Engineer: The target is a TlpA family protein disulfide reductase from Telmatospirillum: MTARWKRTLLAASLLLAAGAMPAAGPVAAAEPRTLPAITFLDRDGHTVTLDAFKGKVVILDFWATWCPPCREEFPQLDAMQGHLSEKGVVVVAVSVDRGGLKAVDRFFAETHVKNLDKYYDVSGASAHSLGIDGLPTTLVLDRQGREAARYVGYISWSSPETVALLQRLLAGG

The starting nanobody, numbered sequentially along its chain, is: DVQLQASGGGSVQAGGSLRLSCVASQNIFSSYNMGWYRQVPGSQRERVALIWDDRIIYAGSVEGRFTISRDNAKNSIYLQMNNLKPEDSAVYYCRAIYRGDYWGQGTQVTVSS

Computed backbone of the complex, before any changes:
Amino acid sequence: MTARWKRTLLAASLLLAAGAMPAAGPVAAAEPRTLPAITFLDRDGHTVTLDAFKGKVVILDFWATWCPPCREEFPQLDAMQGHLSEKGVVVVAVSVDRGGLKAVDRFFAETHVKNLDKYYDVSGASAHSLGIDGLPTTLVLDRQGREAARYVGYISWSSPETVALLQRLLAGG
Amino acid sequence: DVQLQASGGGSVQAGGSLRLSCVASQNIFSSYNMGWYRQVPGSQRERVALIWDDRIIYAGSVEGRFTISRDNAKNSIYLQMNNLKPEDSAVYYCRAIYRGDYWGQGTQVTVSS
Repeated sequence: MTARWKRTLLAASLLLAAGAMPAAGPVAAAEPRTLPAITFLDRDGHTVTLDAFKGKVVILDFWATWCPPCREEFPQLDAMQGHLSEKGVVVVAVSVDRGGLKAVDRFFAETHVKNLDKYYDVSGASAHSLGIDGLPTTLVLDRQGREAARYVGYISWSSPETVALLQRLLAGG
Repeated sequence: DVQLQASGGGSVQAGGSLRLSCVASQNIFSSYNMGWYRQVPGSQRERVALIWDDRIIYAGSVEGRFTISRDNAKNSIYLQMNNLKPEDSAVYYCRAIYRGDYWGQGTQVTVSS
């Protein structure tokens, strides 16, 4: 029983989200990783930690309104939050705009975002703590808040790979 | 689909200067997600300088000696490297993040003592 889940995680080879990444040996994403503590703000200016989302599969997205591929990805993320919230998936999109909530508010109004909550970190310290050098970068966290996958750049969340990852994490991971 | 081409490396004596260039095949540097990395054989690539948003971040070992800049009209970023040290010898790579994560082929910098 135990050996099958390890092979499934490894065989799912989320390690091979390497379409945009330079390959330099094996991608080490077979085991979930504990993240350093990070904080960011919600729409009311309250401090949020990842503990607020434990028990759910988290799509943690770092973005900015000035980032064209971030803007291109955002309708997917908004639709996902609308379709998957009752299945135990939460999309946490953290803006690193220096304009903070004001920049996020303007973007949501202009693009008619319906389902996503507003999160932001003006300092960018949360992204820096996670080793994020560019945007968009998206982490998928298991229900214990551990990093199961990391994607740099734009991706399609309807791909068989990403759907399979989310299904596995929802089932037990 | 996006290609990055780094150039401007070479050999120089310690204390010298070099200017690296990176040209993108498409107009992507207006996205503000770009930088320079370097790698010594047997080590992982290390971040040298980043531009994202209106922020510029340098590695501590190069701060005050290296300057990253951007020319969107030429789809280019640059790394001006002054007061070079033997420890700066490496292959230098440019990187851009747009729809994907794109890396140049690299350009060798060799600093002799």

All structures and binding changes here are computed, not measured.

What do Y98Q and Y102K in CDR3 do?

Analyst: They are predicted to diminish binding. Tyr98 rests against the target's Pro68 and Pro69, whereas glutamine only grazes the area. Position 102 makes no lasting contact either way, so losing the ring is the likelier cause.

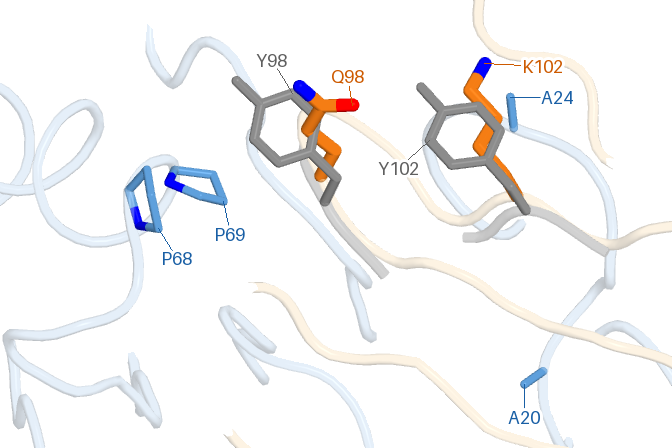
Y98Q and Y102K with target Ala20, Ala24, Pro68 and Pro69; old side chains are gray, new ones orange and target residues blue. The close-ups each come from a single predicted structure, whose polar contacts are dashed; some don't hold up in repeat predictions, and the text doesn't count them.

Engineer: What about L50I in CDR2 with R99Q in CDR3?

Analyst: This variant is predicted to bind more weakly. Isoleucine meets the target's Asp133 as leucine does. Gln99 keeps the backbone bond to target Tyr154 but loses the packing there, and the salt bridge to Glu72 becomes a hydrogen bond. The pose also shifts, obscuring the cause.

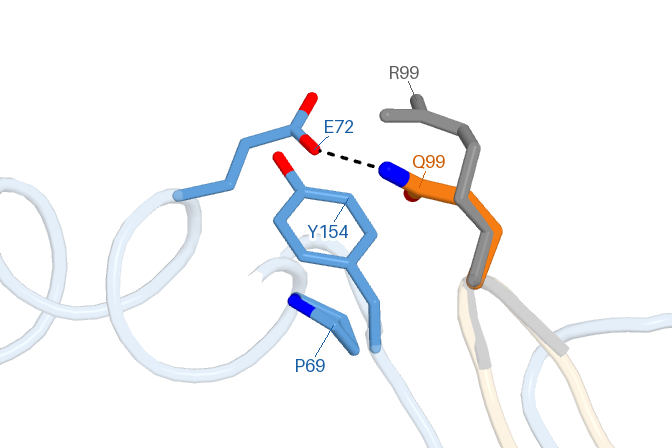
R99Q with target Pro69, Glu72 and Tyr154, the old binder overlaid on the new pose.

Engineer: And N33S in CDR1?

Analyst: It is predicted to boost binding, and joins the incumbent. Serine preserves asparagine's hydrogen bond to the target's Leu135 backbone and nestles against Gly134, while binder Trp52 gains contact with target Ala127. The smaller side chain may allow a closer fit.

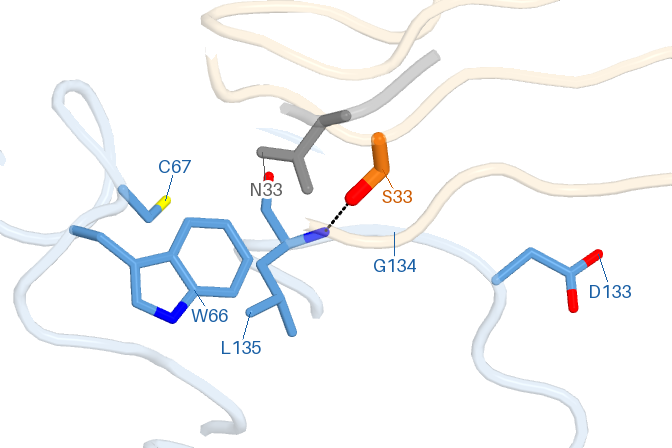
N33S with target Asp133, Gly134 and Leu135.

Engineer: How does Y32D in CDR1 fare with R95K in CDR3?

Analyst: The pair is predicted to diminish binding sharply, leaving no reliable pose. In the incumbent, Tyr32 touches the target's Pro68 and Arg95 pairs with its Asp133. A charge beside proline or lysine's shorter reach could be responsible.

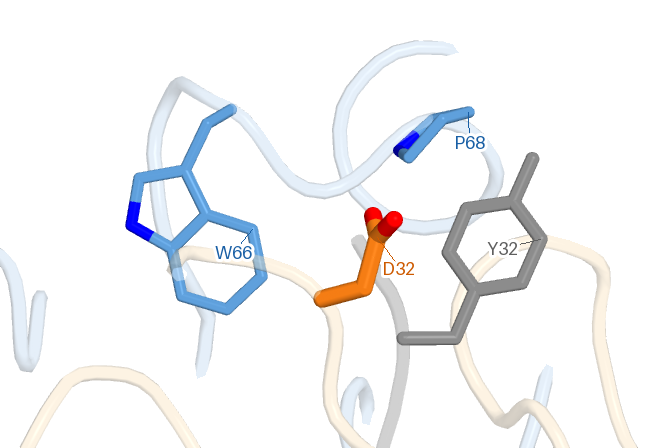
Y32D with target Trp66 and Pro68.

Engineer: What happens with Y98R alone?

Analyst: The nanobody is predicted to bind far more weakly, and its placement becomes uncertain. As with glutamine, a flexible polar chain seems a poor substitute for a flat ring against the target's two prolines.

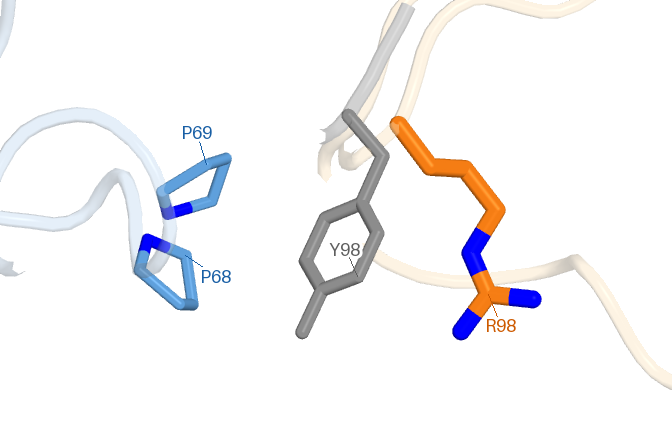
Y98R with target Pro68 and Pro69.

Engineer: How about R95Y and D101W in CDR3?

Analyst: Together they are predicted to diminish binding. Tyr95 trades the salt bridge with target Asp133 for packing and a bond to its backbone. Trp101 keeps aspartate's contact with target Val152 and also reaches Pro22, Ala23 and Asp133. The extra contacts evidently do not offset whatever is lost.

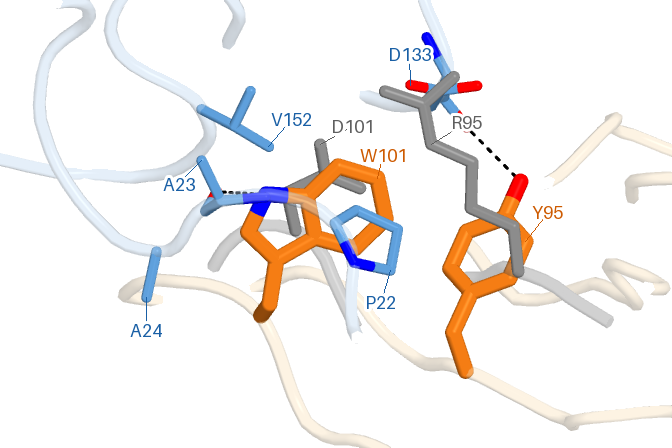
R95Y and D101W with target Pro22, Ala23, Asp133 and Val152.

Engineer: Suppose we combine S33R and I97R, in CDR1 and CDR3?

Analyst: That design is predicted to bind much more weakly, with no dependable pose. Ser33 and Ile97 both sit against the target's Gly134, and Ile97 also meets Val152. Two long, charged chains probably crowd this largely nonpolar spot.

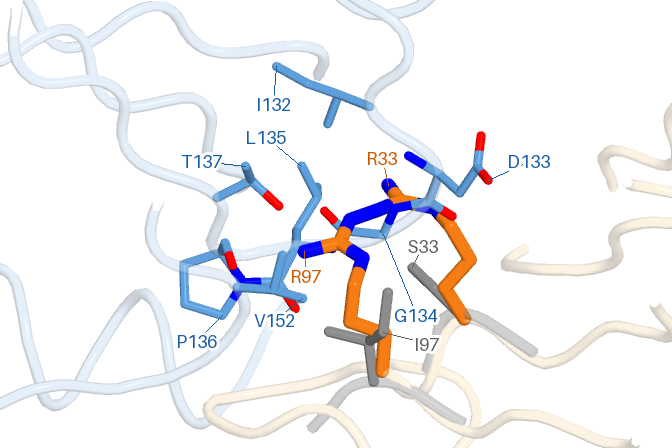
S33R and I97R with target Gly134, Leu135 and Val152, the variant overlaid on the earlier pose.

Engineer: What of R99Q with D101P?

Analyst: They are predicted to diminish binding greatly, and no trustworthy pose emerges. Glutamine cannot form Arg99's salt bridge to target Glu72, and proline may distort CDR3 where Asp101 meets target Val152.

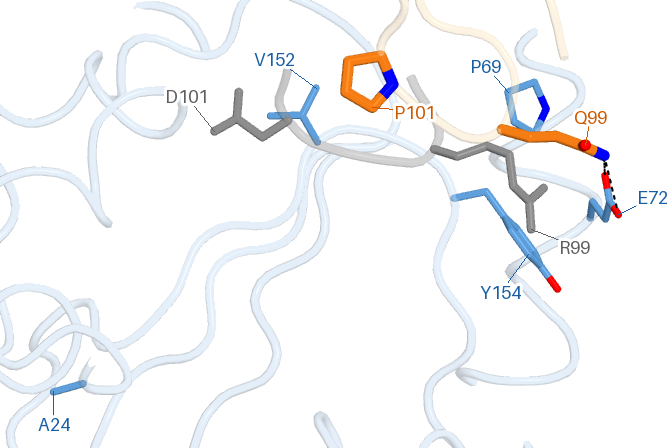
R99Q and D101P with target Glu72, Val152 and Tyr154.

Engineer: And I97V with R99Y?

Analyst: This variant is predicted to bind more tightly, and becomes the incumbent. Val97 retains the target's Gly134 and Val152 and adds Leu135. Tyr99 keeps the backbone bond to target Tyr154, hydrogen-bonds to Glu72, and lies against both and Pro69. The salt bridges from binder positions 95 and 99 disappear, so better packing seems to outweigh them, though neither replacement can take sole credit.

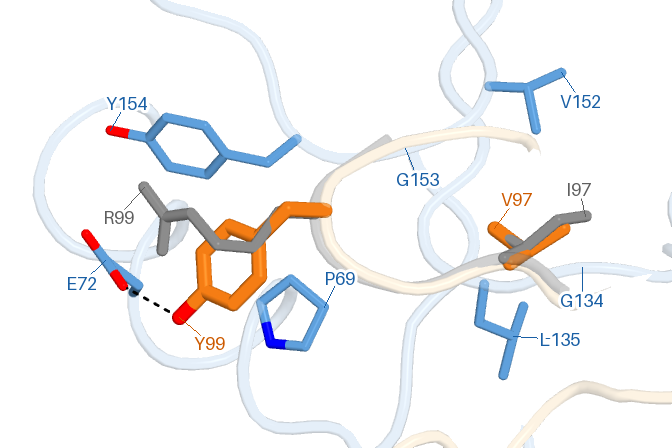
I97V and R99Y with target Pro69, Glu72, Leu135, Val152 and Tyr154.

Engineer: What comes of Y32V with R55Q in CDR2?

Analyst: Predicted binding is essentially unchanged, so the incumbent stays. Val32 loses tyrosine's contacts with target Trp66 and Pro68, though binder Ser31 picks up Pro68. Gln55 still lies along target Arg98 but drops the bonds to the Val96 and Val122 backbone. The contacts do not explain why this costs so little.

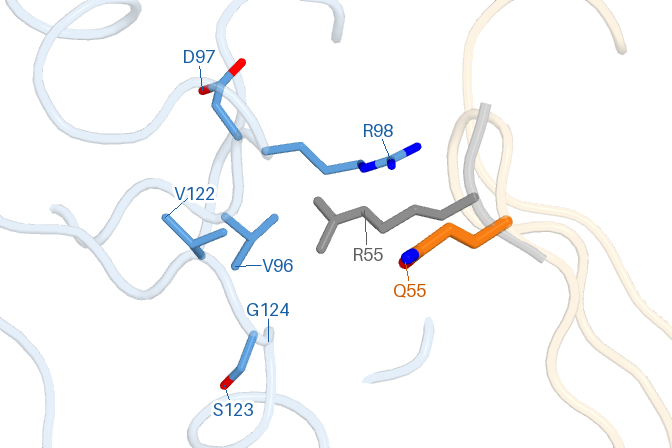
R55Q with target Val96, Arg98 and Val122.

Engineer: What does D101S do by itself?

Analyst: It is predicted to diminish binding severely. Aspartate sits against the target's Val152, which serine scarcely reaches. That seems too little to explain the drop; Asp101 may also help shape CDR3.

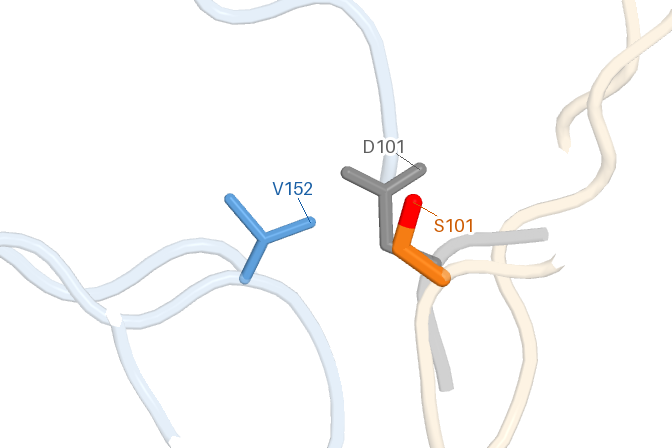
D101S with target Val152.

Engineer: And W52M in CDR2?

Analyst: It is predicted to bind about as tightly, and is not kept. Methionine retains the target's Trp66, Asp133 and Leu135, but loses Val96, Gly124, Ala127, His128 and a bond to the Asp133 backbone. Perhaps the retained contacts matter most.

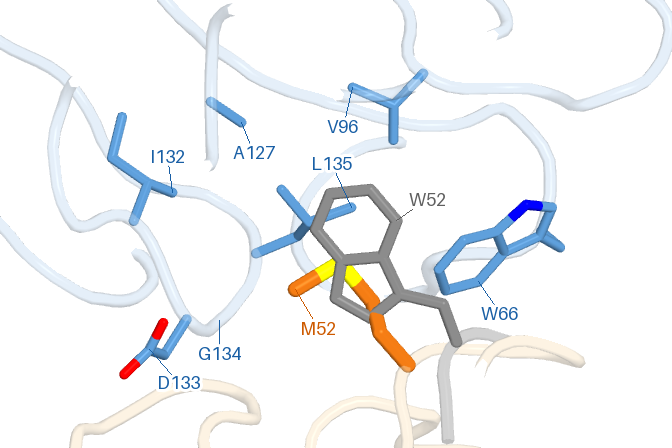
W52M with target Trp66, Val96, Asp133 and Leu135.

Engineer: How do D53G and I57F in CDR2 compare?

Analyst: The pair is predicted to boost binding, and both carry forward. Gly53 nearly gives up aspartate's contact with target Trp66, while Phe57, like isoleucine, touches target His128. Removing a charge beside tryptophan could help, as could setting a ring against histidine.

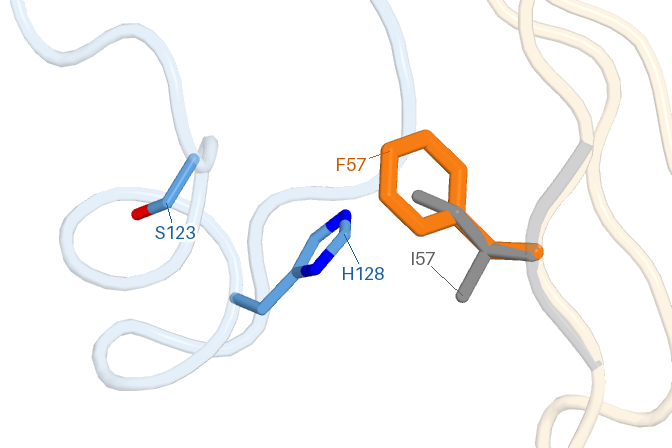
I57F with target Ser123 and His128, the old binder overlaid on the new pose.

Engineer: What about R55Y?

Analyst: The result is predicted to bind far more weakly. Tyrosine bonds to the backbone of target Arg98 instead of Val96 and Val122. The pose moves, and binder Asp54 loses its salt bridge to Arg98. Since glutamine was tolerated in an earlier step, the rigid ring may be the problem, beyond any lost bonds.

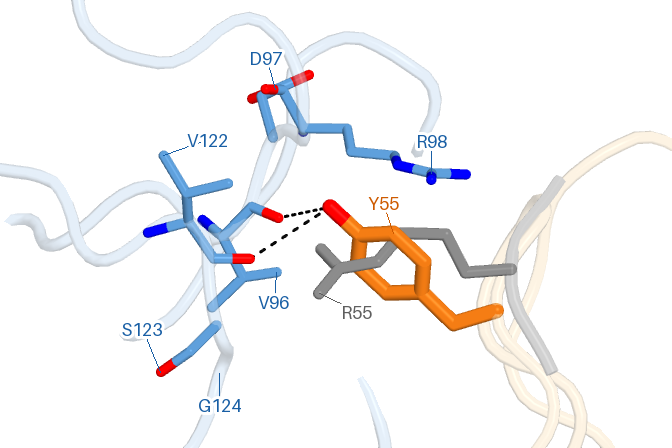
R55Y with target Val96, Arg98 and Val122.

Engineer: And L50N with D54Y, both in CDR2?

Analyst: They are predicted to diminish binding. Asn50 swaps packing against target Asp133 for a bond to its backbone, while binder Trp52 loses its own bond there and its contact with Trp66. Tyr54 touches target Arg98 and bonds to its backbone, but forfeits the salt bridge. Binder Arg95 pairs with Asp133 again, apparently without compensating.

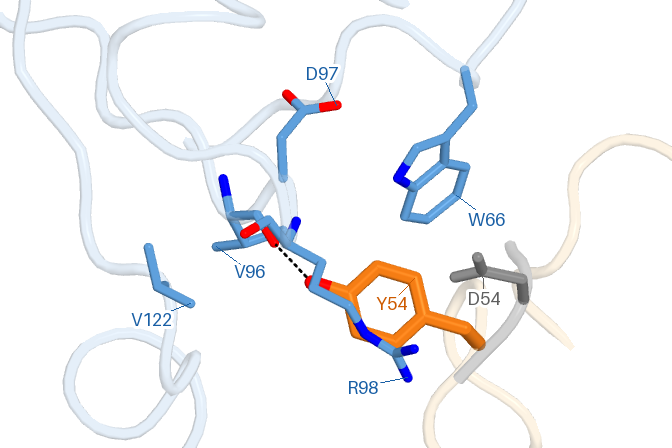
D54Y with target Trp66, Val96 and Arg98.

Engineer: What does G53L do?

Analyst: It is predicted to diminish binding steeply, with no credible pose. Glycine only brushes the target's Trp66; branched leucine may not fit there, or may strain the CDR2 turn.

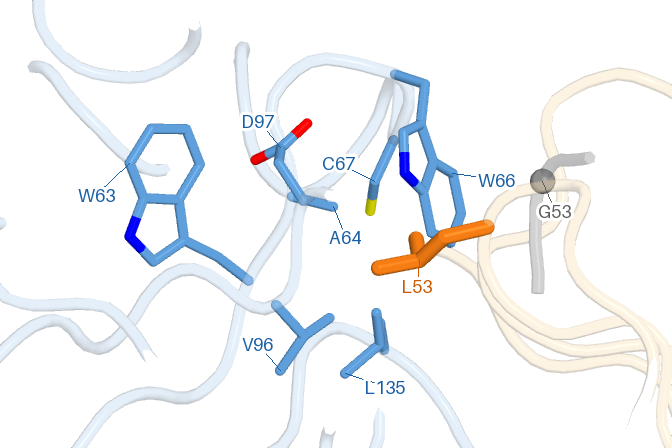
G53L with target Trp66, Val96 and Leu135, the variant overlaid on the earlier pose.

Engineer: And R55M with Y99K?

Analyst: This design is predicted to bind much more weakly. Met55 stays against target Arg98 but loses arginine's bonds to the target backbone. Lys99 makes a salt bridge with target Glu72 yet abandons Pro69, and binder Tyr98 slips off Pro68. Restoring the charge pair does not appear to cover these losses.

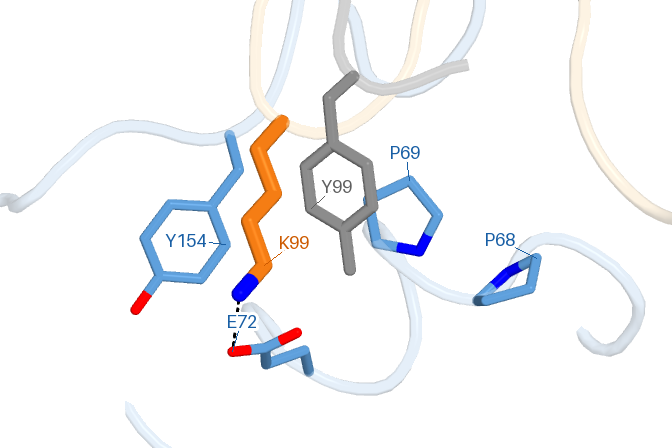
Y99K with target Pro68, Pro69, Glu72 and Tyr154.

Engineer: Which design is best overall?

Analyst: The one carrying N33S, D53G, I57F, I97V and R99Y, which has a confidently modelled interface and is predicted to bind far more tightly than the start: DVQLQASGGGSVQAGGSLRLSCVASQNIFSSYSMGWYRQVPGSQRERVALIWGDRIFYAGSVEGRFTISRDNAKNSIYLQMNNLKPEDSAVYYCRAVYYGDYWGQGTQVTVSS

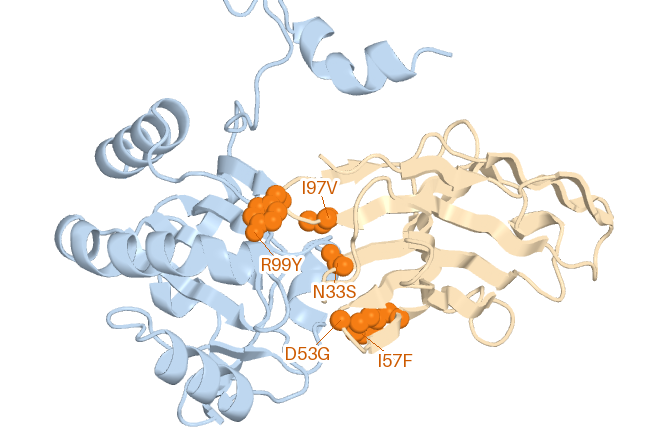
The final complex, target pale blue and binder pale orange, with changed side chains as orange spheres.

Engineer: What does this target want from a binder?

Analyst: The predictions favor tyrosines at binder positions 98 and 99, covering the target's Pro68, Pro69, Glu72 and Tyr154, and compact Ser33 and Val97 beside its Gly134 and Leu135. Binder Tyr37, Arg47 and Leu50 surround target Asp133, with tryptophan or methionine at 52 alongside. In CDR2, the favored combination is Gly53, Asp54 paired with target Arg98, Arg55 reaching the target backbone, and Phe57 against His128.

They also favor keeping binder Asp101 and avoiding arginine at 98, leucine at 53, tyrosine at 55, and arginines at 33 and 97 together. Close fit appears to matter more than simply adding contacts or salt bridges.